# Residue replacements in a nanobody against a Flavobacteriaceae EF-hand protein

The starting design is a 122-residue nanobody that sits across loops and neighbouring helices of its target, an EF-hand domain-containing protein from Flavobacteriaceae. No binder here has been made or tested; all structures and binding effects are predictions.

Target: MNNPKAQKLIAKILDELNQVGIIANTLVADLKELRPFAVEEKRPVVAKALRLAYEHIEETFTFDIPIPEEEPIEVSEEDELEEETMEASETESEFDADQSMIYFINLIKDSDNKLNIEEIREYNEALQNYEF

Starting nanobody: QVQLQESGGGSVQPGGSLTLSCAASGYTSNTYLEGWFRQAPGKENEGVAAIKRSNGVTTYADSVKGRFTISRDNAKDTVYLRMNSLKPEDTAIYYCASIVSVTGRRGLKRYWGQGTQVTVSS

Here is the predicted structure of the unmutated complex.
């Protein structure tokens, strides 16, 4: 998003998320304030994402949507690398709603990037299919 | 692994007060968020109040802000909802929830109590 006021609001949101994590009341208000800028900049995917996100946070008081998975590396069954990859995956950390929210906002921050728009669409699908 | 027991529900007149309690047992060290949700007859489940485990920050639904207070006693693993200035529209089953992070899980896990009835009528 390119509007200077939107950039300032995004920076405020990221600063709060990094310092204290999700504060649902404040975050909902800020996302609602941010969404009109996405509409004005003619970014329908971003505008939808912001609405789905604040509706989800209003309902759940958090952001229970995982960071979109990267496409798995295709590994042939002849490769012993699968065993090493499985061992690496066993050390994965817990799901972190605050980090997923930070990742989501960073996608929106750079919404001219086509790869970021694709990941925002993945968030939109996950948000729409979320069952509380 | 986490078990939740609500108490403190009952019937009161408009303007009255109640305090709900939610005692947690089992392993609670990975709790991210604790809160109260309610379901009125014919309505969807809605969030009422929550408290973040890591920093004690509280969140309230607009409909209860200024009237309800969530708090936590860390020594007892118990979450409280103090409800003041109760209105008939606060009539619902109130559910305690514990929302936890689990290693290797993509997403949060929710534990629910069985619910406690709050009725506000003249």
């Amino acid at each position: 998003m390119n509007n200077p006021k939107a950039q300032k609001l995004i920076a405020k949101i990221l600063d709060e998320l990094n310092q204290v994590g999700i504060i649902a009341n404040t975050l909902v208000a800020d996302l609602k304030e941010l969404r009109p800028f996405a509409v004005e900049e003619k970014r329908p995917v971003v505008a939808k994402a912001l609405r789905l996100a604040y509706e989800h946070i209003e309902e759940t008081f958090t952001f229970d949507i995982p960071i979109p998975e990267e496409e798995p590396i295709e590994v042939s069954e002849e490769d012993e690398l699968e065993e090493e990859t499985m061992e690496a995956s066993e050390t994965e950390s817990e799901f972190d709603a605050d980090q997923s929210m930070i990742y989501f906002i960073n996608l929106i921050k750079d919404s001219d990037n086509k790869l970021n728009i694709e990941e925002i669409r993945e968030y939109n699908e996950a948000l729409q299919n979320y069952e509380f | 692994q986490v078990q939740l027991q609500e108490s403190g529900g009952g019937s009161v007149q408009p303007g009255g007060s109640l305090t709900l309690s939610c005692a947690a047992s089992g392993y609670t060290s990975n709790t991210y968020l604790e809160g109260w949700f309610r379901q009125a007859p014919g309505k969807e489940n809605e969030g009422v109040a929550a408290i973040k485990r890591s920093n004690g920050v509280t969140t309230y639904a607009d409909s209860v802000k200024g009237r309800f207070t969530i708090s936590r006693d860390n020594a007892k693993d118990t979450v409280y909802l103090r409800m003041n200035s109760l209105k008939p529209e606060d009539t619902a089953i109130y559910y305690c929830a514990s929302i936890v992070s689990v290693t290797g899980r993509r997403g949060l896990k929710r534990y629910w109590g069985q619910g406690t009835q709050v009725t506000v009528s003249s």

Numbering is sequential along each chain, without an antibody scheme. Binder L33, F37, A50 and T59 surround target F61, while binder F37, R110 and W112 meet target F132. Acidic target residues find polar partners: D98 pairs with binder Y32 and K52, D64 with binder R110 and the L108 backbone, and E69 with binder R106. Each mutant is compared with its parent, the best design so far.

## L108→I, R110→F

After L108→I and R110→F, the binder is predicted to hold the target far more loosely than the parent does. In the parent, both CDR3 residues engage target D64. Phenylalanine cannot keep the arginine's salt bridge or its hydrogen bond to target Y130, and isoleucine may fit differently against target F95. The mutant has no reliable pose, so either could be responsible.

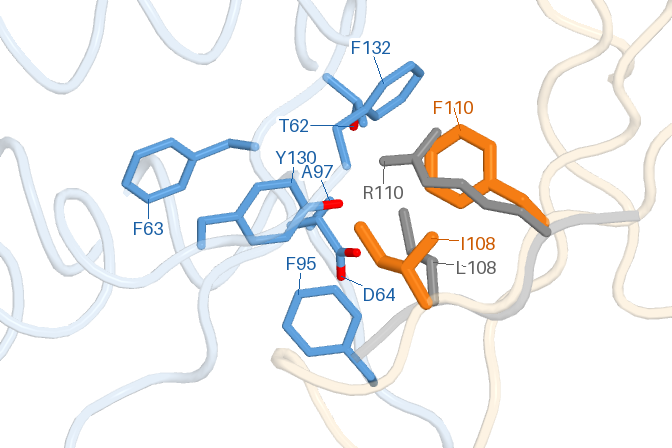
R110→F and L108→I on the parent's pose near target D64, F95 and F132, with old side chains gray, new ones orange and target residues blue. In every panel, a dashed line is a polar contact in that particular model; the discussion ignores those that don't recur across predictions.

## V57→I, R110→W

Predicted consequence of V57→I and R110→W: greatly strengthened binding. In CDR2, I57 rests on target I23 as valine does. W110 trades the salt bridge for a hydrogen bond to target D64, keeps target F132 and reaches target T60, which binder F37 now also touches. The indole probably suits this site by combining a broad face with a hydrogen-bond donor, though neither replacement is tested alone. Both carry forward.

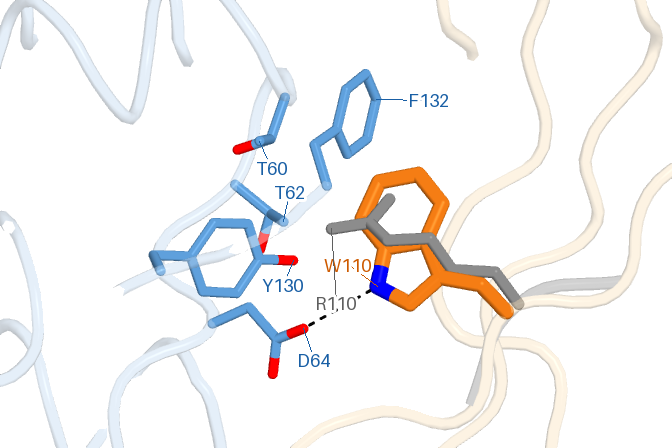
R110→W among target T60, D64, Y130 and F132.

## I99→A, V102→L, T103→P

If I99→A, V102→L and T103→P are applied, binding is expected to go up. Binder position 99 has no lasting target contact either way, L102 grazes target E94, and P103 touches target E92 more lightly than threonine does. An unfavorable approach between binder E44 and target E59 disappears, but so do the contacts of binder F37 with target T60 and binder K52 with target V20. These changes do not clearly explain the gain; proline may stiffen CDR3. This mutant becomes the parent.

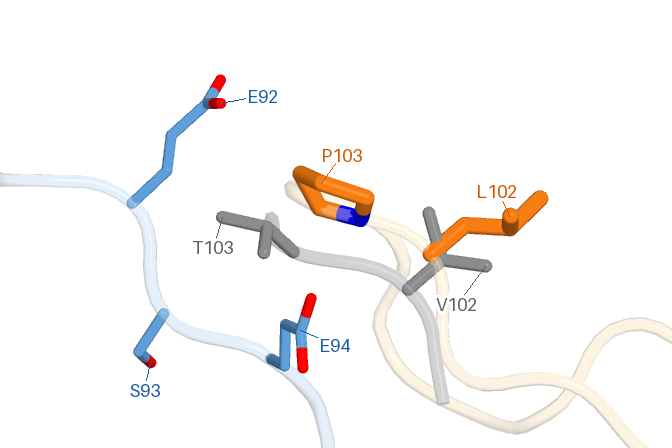
T103→P and V102→L beside target E92, S93 and E94.

## Y32→Q, R106→W, G107→R

Flag on Y32→Q, R106→W and G107→R: predicted affinity about unchanged. Q32 hydrogen-bonds to the target F95 backbone instead of target T62 and D98. W106 gives up the salt bridge to target E69 and lies on target E70 and P72, while R107 gains a salt bridge to target D64. Gains plausibly offset losses, and the parent stays.

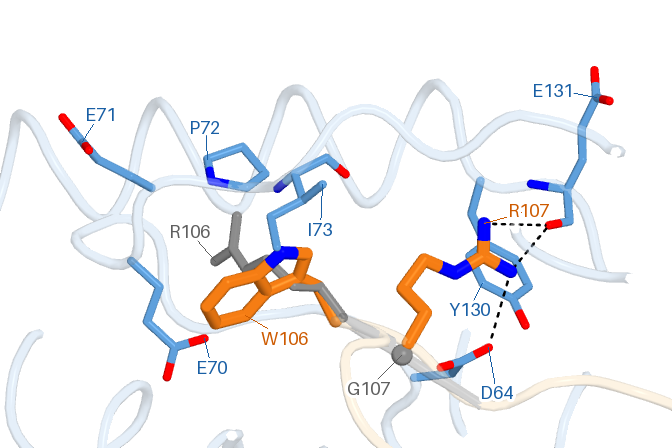
R106→W and G107→R near target D64, E70 and P72, with the parent laid onto the mutant's pose.

## N30→Q, R105→L, W110→Y

Computationally, the binder carrying N30→Q, R105→L and W110→Y compares very unfavorably with the parent and finds no dependable pose. The parent's N30 and R105 only brush the target, whereas W110 lies against target T60, T62 and F132 and hydrogen-bonds to target D64 and Y130. Tyrosine may not span that site, although the other replacements could contribute.

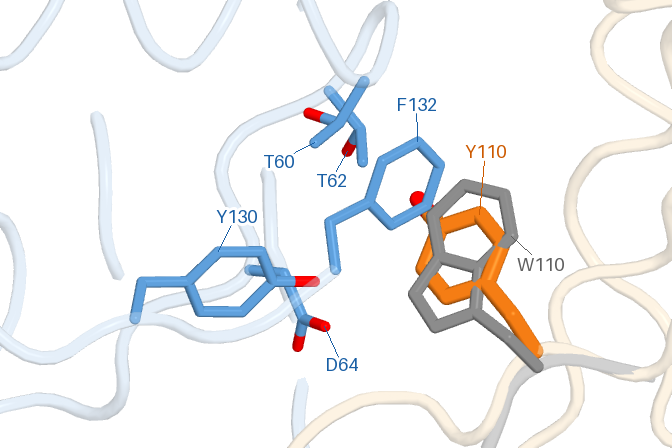
W110→Y on the parent's pose, with target T60, D64 and F132.

## N30→Y, N55→F

The mutant with N30→Y and N55→F is predicted to be strongly affinity-lowering. Its placement is uncertain. In the parent, N30 skims target E94 and N55 hydrogen-bonds to the target V20 backbone. Phenylalanine's side chain cannot make that bond, and either new ring might crowd the interface.

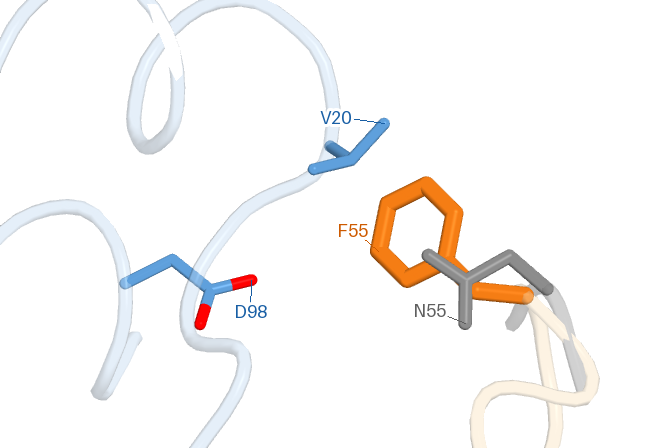
N55→F on the parent's pose, near target V20 and D98.

## N30→R, L33→Y, G107→F

After N30→R, L33→Y and G107→F, the modelled binder grips much more loosely than the parent. Yet each residue gains contacts: R30 forms a salt bridge with target E94, Y33 hydrogen-bonds to the target F61 backbone, and F107 covers target D64, I65, P66 and Y130. The pose shifts, however, and binder Y32 loses its bonds to target T62 and D98 while binder F37 leaves target F61. The added bulk may unseat the central contacts.

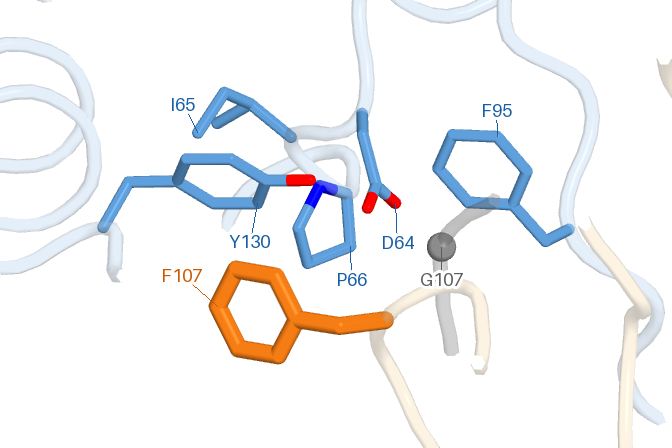
G107→F against target D64, I65, P66 and Y130.

## Y32→L, K52→N, W110→Y

Expected consequence of Y32→L, K52→N and W110→Y: severely weakened binding. Leucine lacks the hydroxyl that Y32 offers target D98, and asparagine lacks the charge that K52 brings to the same residue. The indole beside target F132 goes too. With no trustworthy pose, these likely costs cannot be separated.

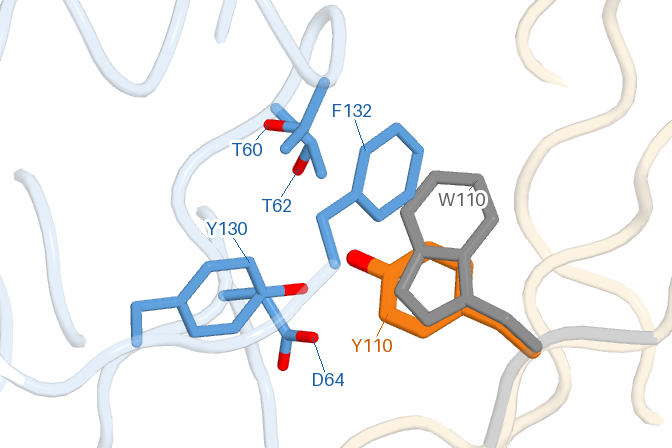
W110→Y overlaid on the parent's pose, beside target T62, D64 and Y130.

## G104→I, R106→Y, G107→N

If G104→I, R106→Y and G107→N are applied, predicted binding drops sharply. No clear pose emerges. Tyrosine cannot keep the salt bridge to target E69, but the earlier R106→W mutant loses it without a net penalty. Compensation from R107 may be missing here, or CDR3 may need the flexibility of G104, which only skirts target E92 and S93.

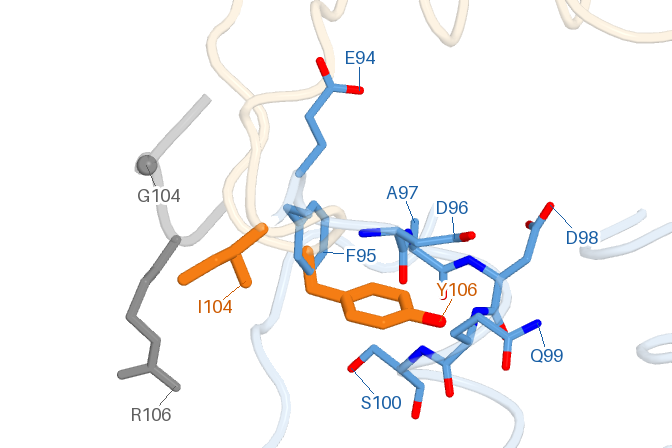
R106→Y and G104→I on the parent's pose, with target E94 through S100.

## L33→I, I57→V, T59→S

Flag on L33→I, I57→V and T59→S: little change in computed affinity. I33 and S59 still touch target F61, and V57 still meets target I23. The smaller serine lets go of target A24 and N25, binder Y32 loses its bond to target T62, and binder F37 leaves target F61. These conservative replacements apparently preserve enough packing, but they are not carried forward.

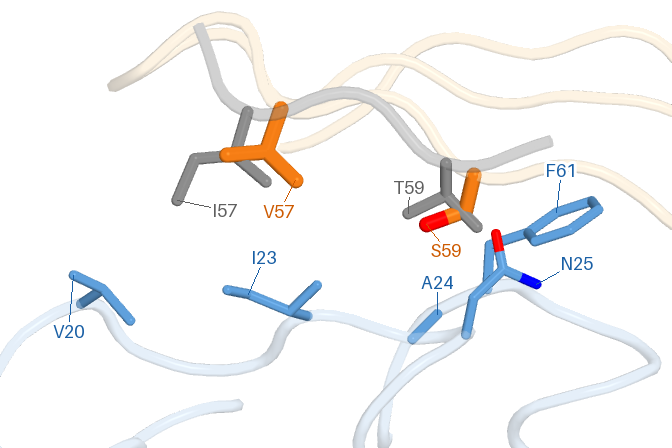
T59→S and I57→V near target I23, A24, N25 and F61.

## K52→L, T59→V, S101→G

Computationally, the mutant carrying K52→L, T59→V and S101→G binds far less favorably than the parent and cannot be placed reliably. Leucine cannot reproduce lysine's salt bridge to target D98 or hydrogen bond to the target I22 backbone. Valine removes a hydroxyl near target N25, and glycine drops the serine that bonds to the target F95 backbone. Lost polar pairing is a plausible cause.

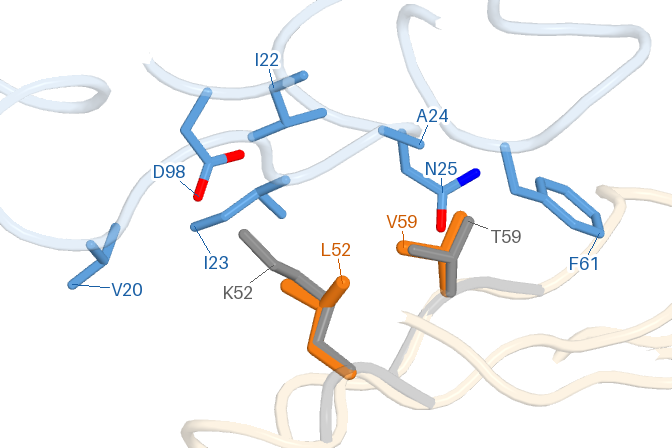
T59→V and K52→L on the parent's pose, with target I22, N25, F61 and D98.

## N30→G, K52→Y

The N30→G, K52→Y mutant is modelled as sharply affinity-lowering. Neither new residue keeps a stable target contact, so lysine's links to target I22 and D98 are gone. The binder moves, losing its Y32 bond to target T62 and its packing against target F132 through F37 and target E69 through R106. This suggests that K52 anchors the pose, though glycine may also loosen CDR1.

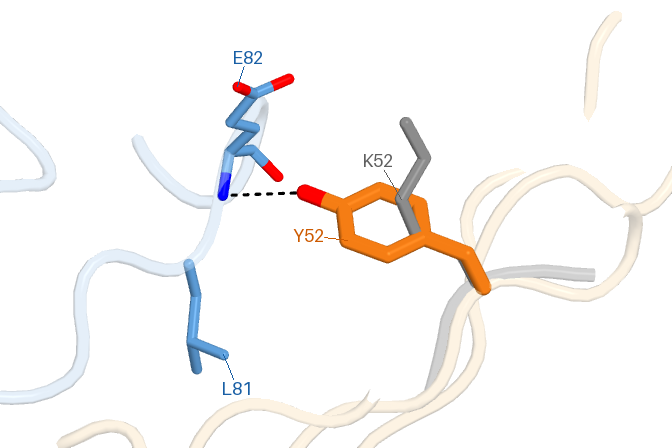
K52→Y with target L81 and E82, the parent laid onto the mutant's pose.

## Y32→F, L33→F, G107→I

After Y32→F, L33→F and G107→I, the binder is expected to hold on far more weakly than the parent. Its pose is unresolved. F32 lacks the hydroxyl for bonding to target T62 and D98, F33 adds bulk at target F61, and I107 adds a branched side chain near target D64. Both crowding and lost hydrogen bonds may matter.

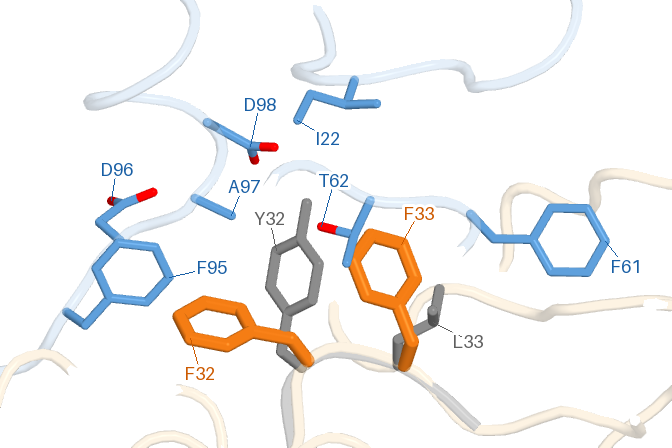
Y32→F and L33→F on the parent's pose, near target F61, T62 and D98.

## L33→R, L108→N

Computed consequence of L33→R and L108→N: much weaker binding, with no settled pose. In the parent, these leucines lie against target F61 and F95, respectively. Charged or polar side chains probably cover those aromatic rings less well.

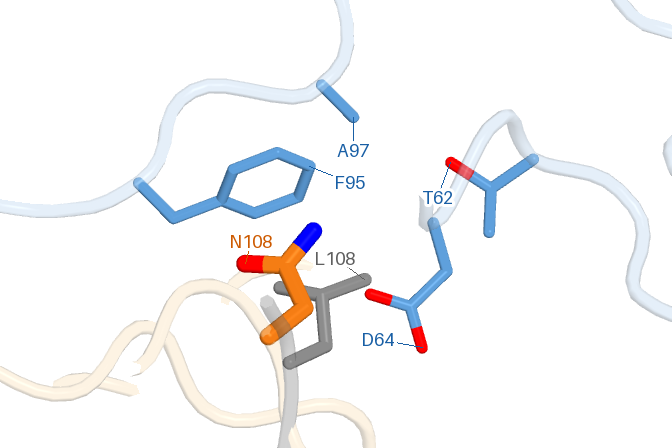
L108→N on the parent's pose, beside target D64 and F95.

## T28→I, L102→V, W110→R

If T28→I, L102→V and W110→R are applied, binding is predicted to go down. Neither I28 nor V102 holds a target contact. R110 regains its salt bridge to target D64 and keeps target Y130 and F132, but lacks tryptophan's packing on target T60 and T62. That packing seems worth more than the charge, in line with the earlier R110→W mutant.

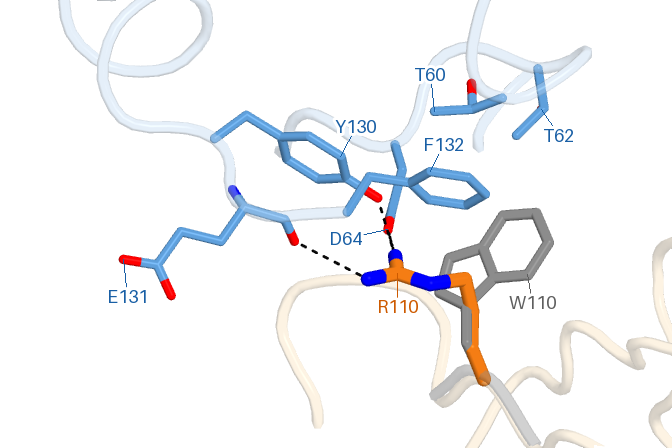
W110→R among target T60, T62, D64 and F132.

## I57→F, P103→H

Flag on I57→F and P103→H: expected affinity close to the parent's. F57 keeps target I23 and adds target V20, while H103 settles against target E92, which proline only grazes. The extra contact brings no evident benefit, and the parent stays.

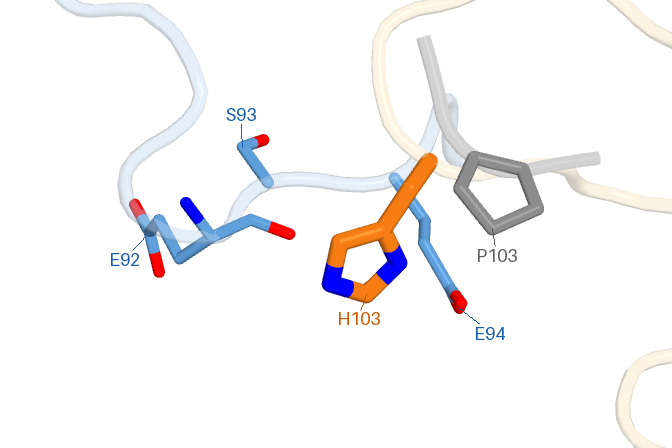
P103→H beside target E92, S93 and E94.

## Y32→L, P103→I, R105→Y

Computationally, the binder carrying Y32→L, P103→I and R105→Y fares far worse than the parent and has no convincing pose. Leucine cannot supply tyrosine's hydrogen bonds to target T62 and D98. The parent's P103 and R105 make only glancing contact with the target loop from E92 to F95, so any cost there may come through CDR3 shape.

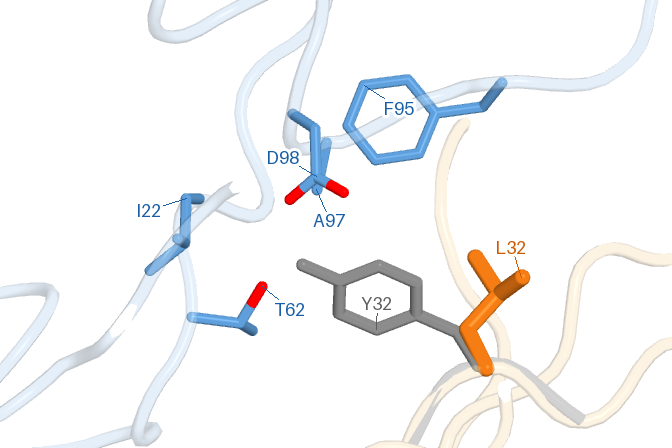
Y32→L on the parent's pose, near target T62, A97 and D98.

## The final design and what the target wants

The best design carries V57→I, I99→A, V102→L, T103→P and R110→W. It is predicted to bind far better than the start, with a confidently modelled interface.

Final nanobody: QVQLQESGGGSVQPGGSLTLSCAASGYTSNTYLEGWFRQAPGKENEGVAAIKRSNGITTYADSVKGRFTISRDNAKDTVYLRMNSLKPEDTAIYYCASAVSLPGRRGLKWYWGQGTQVTVSS

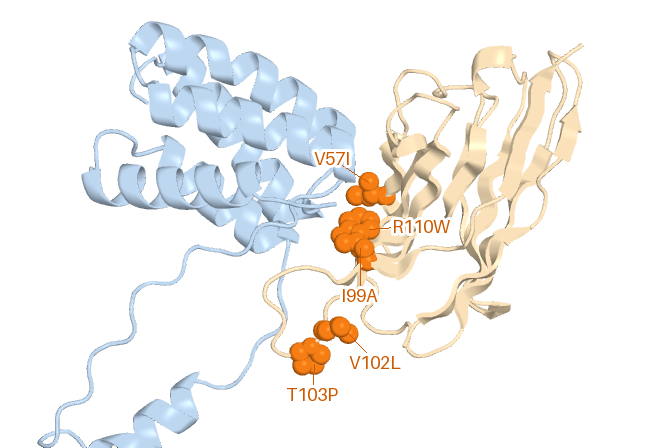
The final complex, with the target pale blue, the binder pale orange and side chains that differ from the start as orange spheres.

Every mutant combines replacements, so preferences at single positions are inferences. The predictions favor nonpolar cover for the target's phenylalanines: leucine or isoleucine at binder 33 for target F61, binder L108 for target F95, and binder F37 and W112 for target F132. At binder 110, they favor tryptophan, which both packs and hydrogen-bonds, over arginine; mutants with smaller rings there do poorly.

They also favor polar anchors: binder K52 for target D98, binder N55 for the target V20 backbone, and a hydrogen-bonding side chain at binder 32. A CDR3 arginine paired with a target acid appears useful, whether at 106 or 107. Binder 57 accepts several hydrophobic sizes.

The predictions argue against stripping those anchors, placing aromatic or charged residues at binder 33, and adding bulk that gains local contacts while displacing the pose.